A binder for this site on the RNA pyrophosphohydrolase of Cereibacter sphaeroides faces two kinds of chemistry: a cluster of charged, mostly acidic side chains, and loops that expose proline, valine and aromatic residues.

The target sequence is: MERTIDPGTLPYRPCVGIVLINREGLIFAGQRIDSPVPAWQMPQGGIDEGEKPREAALRELWEETGIPAERVEFVAKAPDWVTYDLPPELLGRVWGGKYRGQRQKWFLYRYLGTDDEVGIGTDHAEFSCWRWIGAEEMVAAIVPFKRAVYEEVVATFRPHLA

The starting design, a helical minibinder of 63 residues, is: QTEREREKEEAFRILKAEYQKLMRMYKDGKSSPREVERSEKRFLMLFGLFEQLYGSEDKPKLF

Here is the predicted structure of the unmutated complex.
Amino acid sequence: MERTIDPGTLPYRPCVGIVLINREGLIFAGQRIDSPVPAWQMPQGGIDEGEKPREAALRELWEETGIPAERVEFVAKAPDWVTYDLPPELLGRVWGGKYRGQRQKWFLYRYLGTDDEVGIGTDHAEFSCWRWIGAEEMVAAIVPFKRAVYEEVVATFRPHLA
Amino acid sequence: QTEREREKEEAFRILKAEYQKLMRMYKDGKSSPREVERSEKRFLMLFGLFEQLYGSEDKPKLF
């Protein structure tokens, strides 16, 4: 009933992120639909109730890119969850007011298919176009409040990246 | 009024419209969880872009 927000009482929203690389170790970046400026990011999304993080990662990848599990190879998972807090002015205003931020488990997959098999125009489309890009370009392209997360993710998977 | 000021006003209009859309989605409960999540992702991205471009300036109130 009362909407006094104390971030210490709110959990983190459990999510996954996917670093998808091609044979050269370049990273899949999608441009968000309906952005007034280019807004490139890696695929990500929430973990459903009862869903394991690796299952969620493959589901999110399929939903956002049309790439099925059979066309990717597991390479690694990040050893720790990465968290970020919502900006204070957004507390209570997104995610139904339920979360203080996100905790994300990141997975590295290698793409085994051809570029023309990528189908971002899914029923759950979040991207208007996509590219293979270098890790430094990916970090530079992400919005600032996610940049520390992307730096950590790139550092974690660095040996596999171009 | 400068070109930068016009761009800022338009960017804010887009951001506020997405916020208001998301609030309506929460209130009426008619959207699927995936549709709500998509709108949440879009709003957060727009918020981050606006802060990147204009965060050091006087800002109109979003709420």

All structures and outcomes here are computed predictions, and none has been confirmed by experiment. Replaced residues belong to the binder, and the partners they touch belong to the target. Each round starts from the best design so far and is compared with it.

Round 1 makes Y26F+Q52M. Tyr26 lies against Val94 and Trp95 and hydrogen-bonds to the Trp95 backbone, while Gln52 rests on Pro144. The pair is predicted to be harmful. Met52 still meets Pro144, but Phe26 only grazes its loop, and binder Tyr19 loses its hydrogen bond to Arg93. The missing hydroxyl is a likely cause.

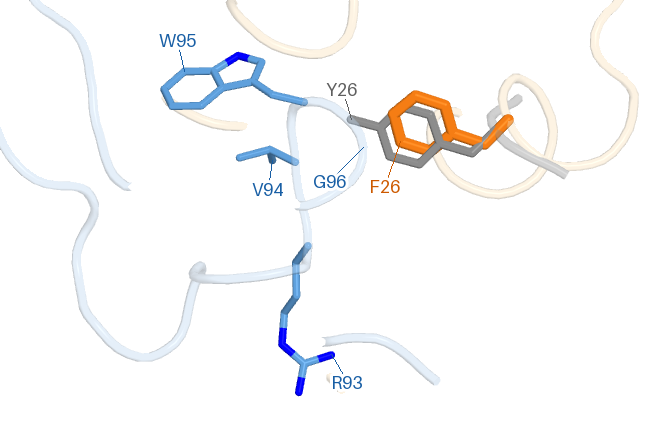
Y26F beside target Val94 and Trp95, with the old side chain gray, the new one orange and target residues blue. Throughout, dashed lines are the polar contacts of just the one model drawn; the text follows the consensus of the predictions, so the two can differ.

In round 2, E40H+L49Q+Q52F alters Glu40, which hydrogen-bonds to the Trp95 backbone, Leu49, which touches Val37 and Val143, and Gln52 on Pro144. The modelled interface deteriorates sharply. The binder cannot be placed reliably, perhaps partly because polar glutamine suits the valines poorly.

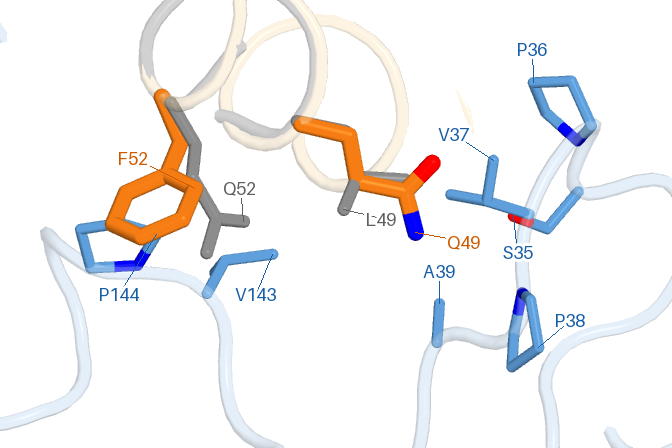
Q52F and L49Q, overlaid on the earlier pose, near target Val37, Val143 and Pro144.

Round 3 tries A11F+M45Q, where Ala11 has no steady partner and Met45 touches Arg32 and Ala39. The pair is predicted to be helpful and is carried forward. Gln45 keeps the same neighbours, Phe11 reaches Pro36 and Val37, and binder Leu53 now also meets Val37. Covering this nonpolar loop may explain the gain, although neither replacement is tested alone.

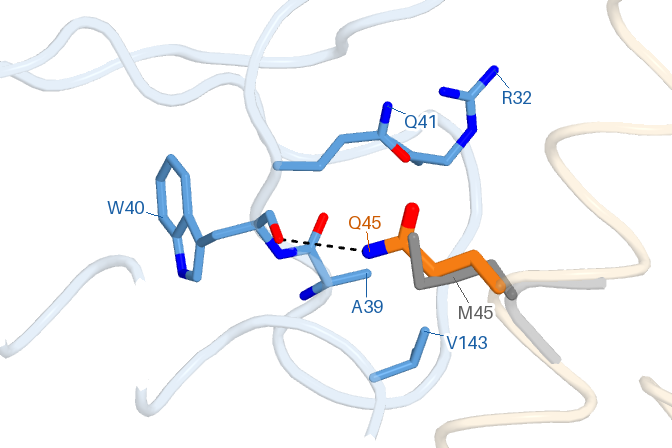
M45Q beside target Arg32, Ala39 and Gln41.

Round 4, F47D+G48E, replaces Phe47, which covers Pro87, Glu89 and Leu90, and Gly48, which skims Val143, Pro144 and Phe145. It scores far below the best design so far. Glu48 gains a hydrogen bond to Tyr84 and a salt bridge to Lys146, but Asp47 makes little contact, the binder shifts, and its Arg34 loses a salt bridge to Glu63. The new polar bonds apparently cannot offset these losses.

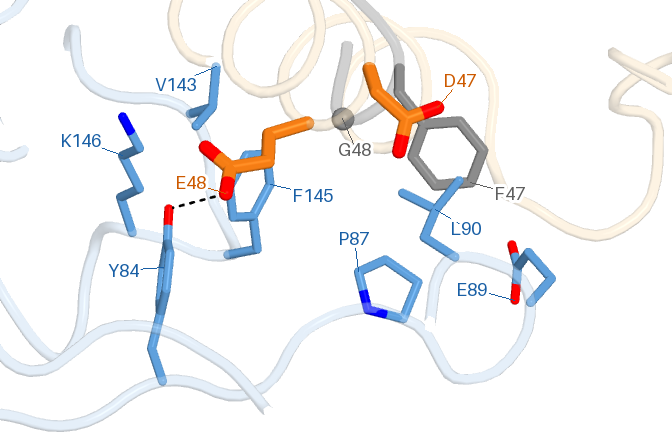
G48E and F47D among target Tyr84, Pro87, Leu90 and Lys146.

Round 5 introduces E37K+E40D+L44E. Glu37 pairs with Arg13 and hydrogen-bonds to the Gly46 backbone, Glu40 holds Trp95, and Leu44 touches Trp95 and Phe145. The set is predicted to be severely damaging, and no dependable binding mode emerges. Lysine may be repelled by Arg13, and burying a carboxylate among aromatic rings is probably costly.

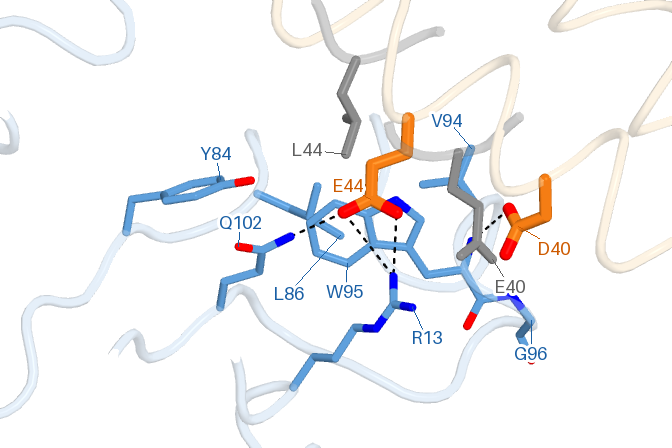
L44E and E40D near target Tyr84, Val94 and Trp95.

In round 6, R34E+E37A+F47L changes Arg34, which forms salt bridges with Asp48 and Glu63, along with Glu37 at Arg13 and Phe47 over Pro87 and Leu90. The modelled interface deteriorates greatly, leaving the binder's position uncertain. Reversing one paired charge while deleting another is a plausible reason.

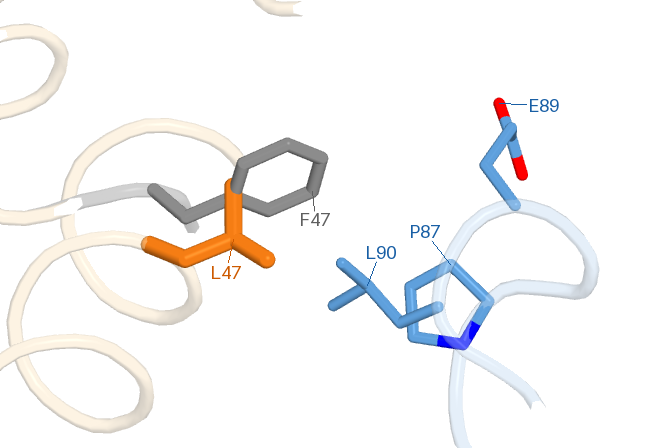
F47L beside target Pro87, Glu89 and Leu90.

Round 7 tests R34I+R42Y. Arg34 pairs with Asp48 and Glu63, and Arg42 hydrogen-bonds to the backbone of target Asp34. The variant scores below the best design so far. Tyr42 preserves that bond and touches Arg32, whereas Ile34 scarcely reaches the target, which points to the lost salt bridges as the likelier cost.

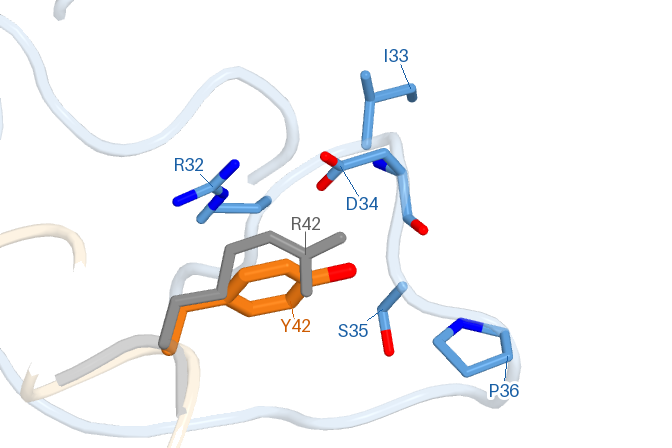
R42Y beside target Arg32 and Asp34.

Round 8, F11D+E40L, replaces the ring on Pro36 and Val37 and the carboxylate at the Trp95 backbone. It is predicted to be very harmful. No trustworthy pose results, but both replacements look mismatched: aspartate brings charge to a nonpolar patch, and the leucine side chain cannot hydrogen-bond.

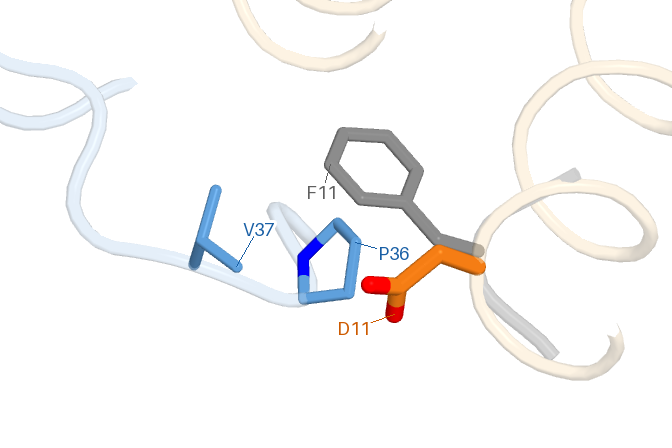
F11D, overlaid on the earlier pose, beside target Pro36 and Val37.

Round 9 makes F11Y+E37T, changing the same ring and the glutamate that links Arg13 and Gly46. The modelled interface deteriorates steeply. Tyr11 retains the ring's contacts, but Thr37 hardly reaches Arg13, and binder Arg34 loses its salt bridges. The damage therefore probably stems from position 37, which may help seat its charged neighbour.

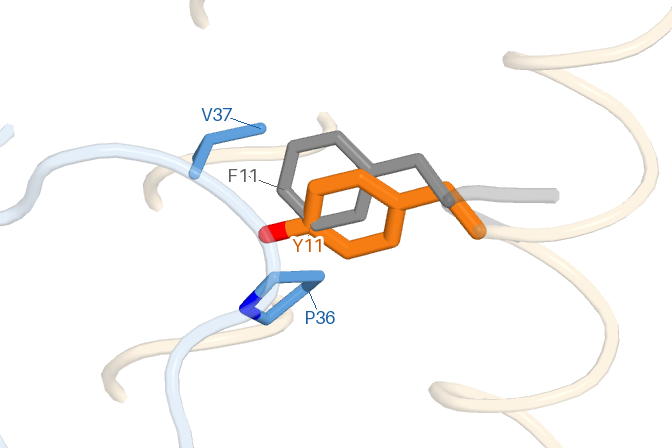
F11Y against target Pro36 and Val37.

In round 10, Y19E+E40M+F47Y alters Tyr19, hydrogen-bonded to Arg93, Glu40 at Trp95, and Phe47 on Pro87, Glu89 and Leu90. The combination is predicted to be highly damaging. The complex is too uncertain for contacts to explain the result, though methionine would be a poor substitute in the hydrogen bond made by Glu40.

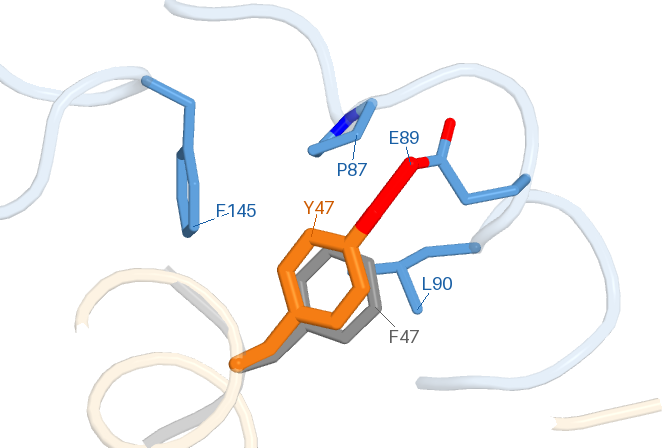
F47Y near target Pro87, Glu89 and Leu90.

Round 11 tries R38L+L44R. Arg38 lies along His124 and Glu126, and Leu44 against Trp95 and Phe145. The variant scores far below the best design so far and has no reliable placement. As in round 5, a charge at position 44 may be hard to bury.

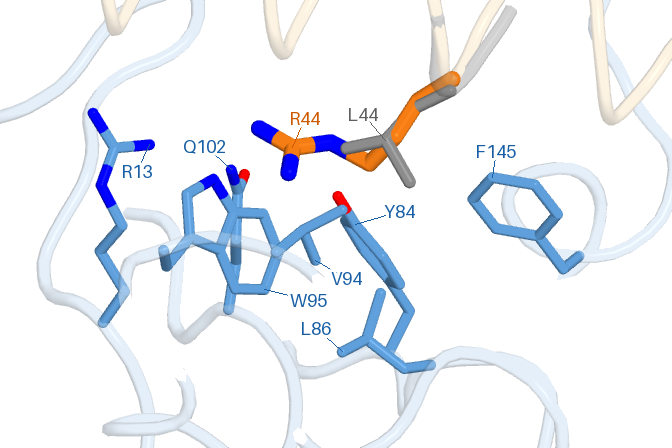
L44R, overlaid on the earlier pose, near target Trp95 and Phe145.

Round 12, E40I+F43W, replaces Glu40 at Trp95 and Phe43, which rests on Leu90 and Val94. The modelled interface deteriorates severely, and the binding mode is unresolved. Isoleucine cannot keep the backbone hydrogen bond, and tryptophan may be too bulky here.

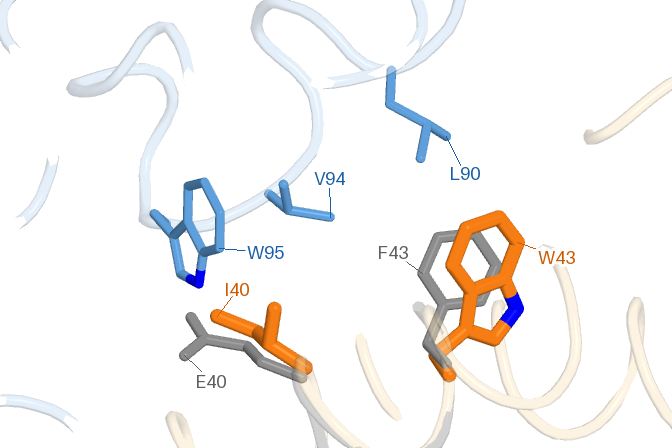
F43W and E40I, overlaid on the earlier pose, beside target Leu90, Val94 and Trp95.

Round 13 combines Y26F+E37D+Q45S. Tyr26 engages Val94 and Trp95, Glu37 links Arg13 and Gly46, and Gln45 touches Arg32 and Ala39. The set is predicted to be harmful. Asp37 keeps the salt bridge but loses the backbone bond, Phe26 and Ser45 make only glancing contact, and binder Tyr19 again loses its bond to Arg93. The shorter side chains seem to lack reach.

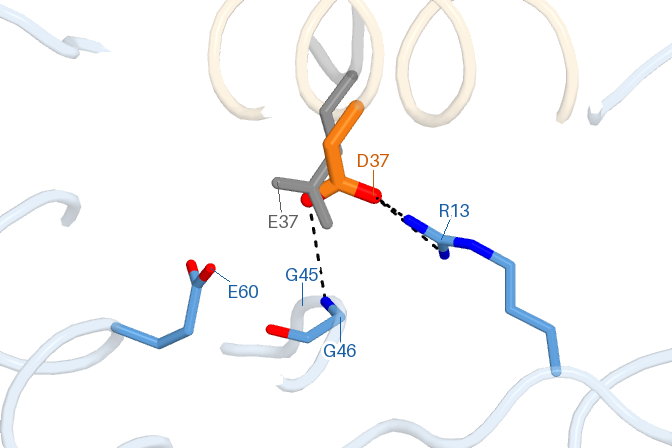
E37D among target Arg13, Gly46 and Glu60.

In round 14, S39A+R42Y+E51Q changes Ser39, which has no steady partner, Arg42 on Asp34, and Glu51, close to the like charge of Glu89. It scores below the best design so far. Tyr42 keeps the backbone bond and Gln51 gains a hydrogen bond to Glu89, so the contacts do not account for the decline.

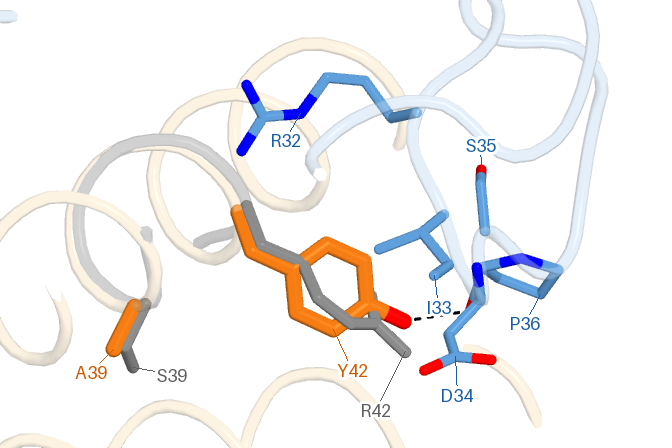
R42Y and S39A near target Arg32, Asp34 and Pro36.

Round 15 introduces R34Y+E40R+L49F, at the arginine paired with Asp48 and Glu63, the glutamate on Trp95, and the leucine on Val37 and Val143. It is predicted to be very damaging, with no credible pose. Lost salt bridges, a reversed charge and crowding at the valines could each contribute.

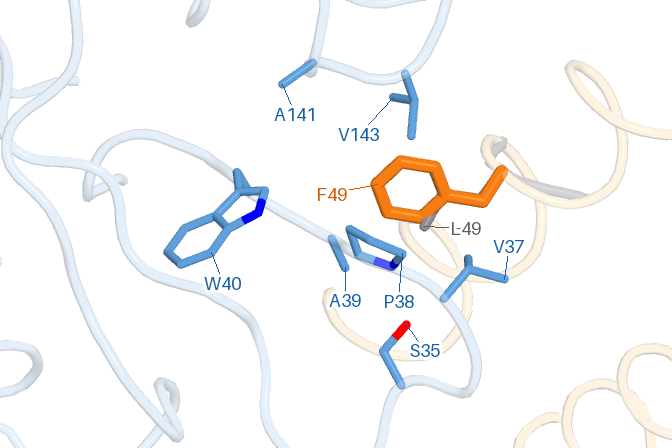
L49F, overlaid on the earlier pose, near target Val37, Ala39 and Val143.

Round 16, R34H+F43M, changes that same arginine and the ring on Leu90 and Val94. The modelled interface deteriorates greatly. His34 touches only His124, Met43 just brushes Leu90, and binder Glu40 loses its bond to Trp95. Histidine, short and mostly neutral, probably cannot stand in for arginine, and methionine may support the loop less well than a ring.

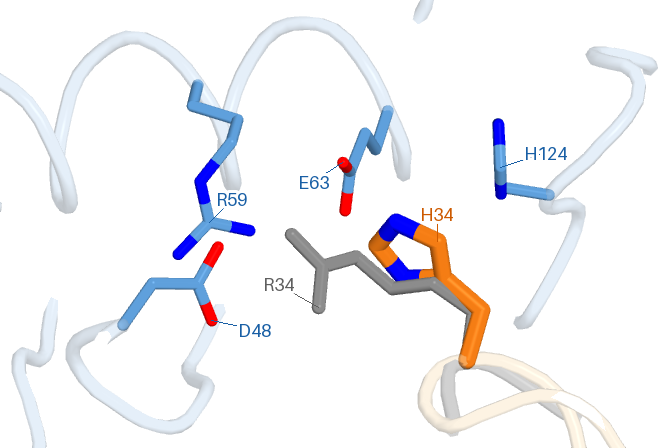
R34H among target Asp48, Glu63 and His124.

Round 17 makes L22F+R38K, where Leu22 lightly touches Val94 and Arg38 lies along His124 and Glu126. The pair is predicted to be strongly harmful. Phe22 settles on Val94 and Lys38 adds a hydrogen bond to the His124 backbone, but binder Tyr19 and Tyr26 lose their hydrogen bonds. Tyr26 also leaves Val94, suggesting that the new ring displaces it.

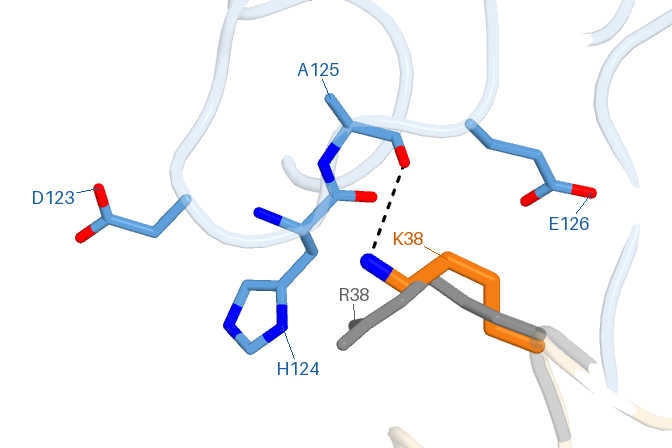
R38K beside target His124 and Glu126.

In round 18, R42E+L44W+F63Q replaces Arg42 on Asp34, Leu44 on Trp95 and Phe145, and Phe63 on Glu89, Leu90 and Arg93. The variant scores far below the best design so far and cannot be positioned with confidence. Repulsion from Asp34, excess bulk at position 44 and the loss of the terminal ring are all possible causes.

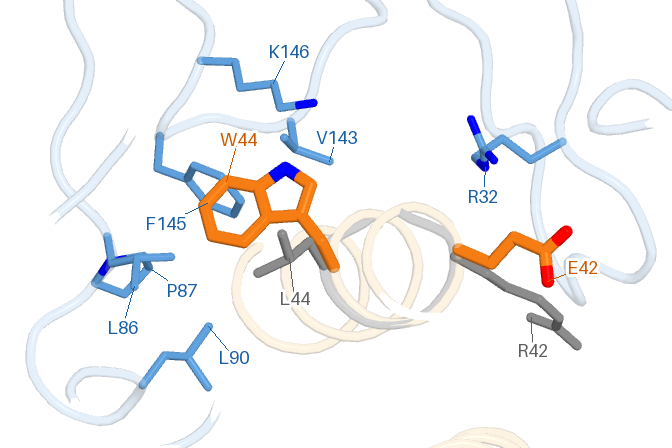
L44W and R42E, overlaid on the earlier pose, near target Arg32, Leu86 and Phe145.

Round 19 tries S31A+R42W+K59F. Ser31 and Lys59 have no steady partners, while Arg42 bonds to the Asp34 backbone. The set is predicted to be advantageous and is kept. Trp42 lies against Arg32, Ser35 and Pro36, Phe59 reaches Glu89, and binder Gln52 gains a hydrogen bond to Arg147. Ala31 still has no steady contact, so the broad rings are the likelier source of the gain, though their shares cannot be separated.

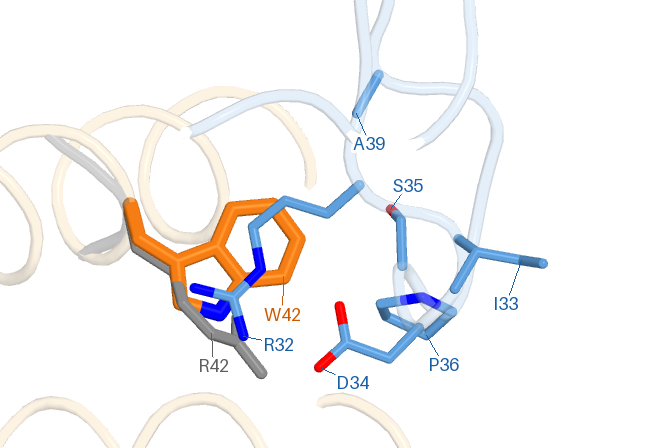
R42W beside target Arg32, Ser35 and Pro36.

The best design overall carries A11F+S31A+R42W+M45Q+K59F, scores far above the start and has a confidently predicted interface. Its sequence is: QTEREREKEEFFRILKAEYQKLMRMYKDGKASPREVERSEKWFLQLFGLFEQLYGSEDFPKLF

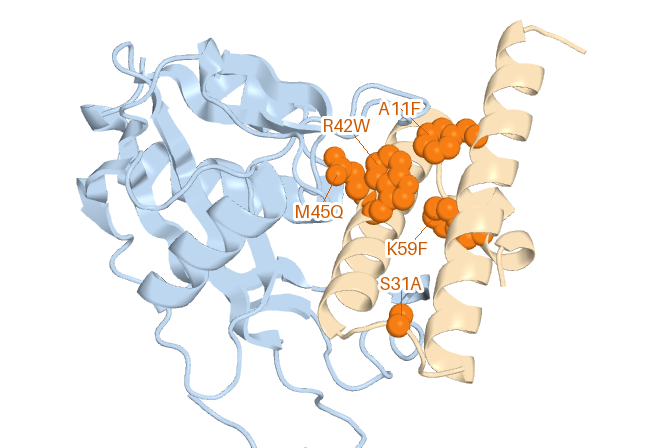
The final complex, with the target pale blue, the binder pale orange and side chains that differ from the start as orange spheres.

The predictions favor a binder whose second helix meets the charged cluster with long, complementary side chains: Arg34 for Asp48 and Glu63, and Glu37 for Arg13 and the Gly46 backbone. Binder Lys41, never varied, pairs with Glu60, Glu64 and Glu126. Around target Arg93 and Trp95, they favor the hydrogen-bonding groups of binder Tyr19, Tyr26 and Glu40, next to a nonpolar face of Phe43, Leu44, Phe47 and Phe63. The loop around target Pro36 and Val37 is best covered by binder Phe11, Trp42 and Leu49, with Gln45 bonding to nearby Ala39 and Gln41, while binder Phe59 extends the opposite edge.

Because every round combines replacements, these preferences remain inferences. The predictions weigh against shortening or reversing the binder's paired charges, placing charge at its positions 11, 44 or 47, removing the Tyr26 hydroxyl, and adding bulk where it displaces an existing contact. They favor adding aromatic surface at the rim while the central polar network stays intact.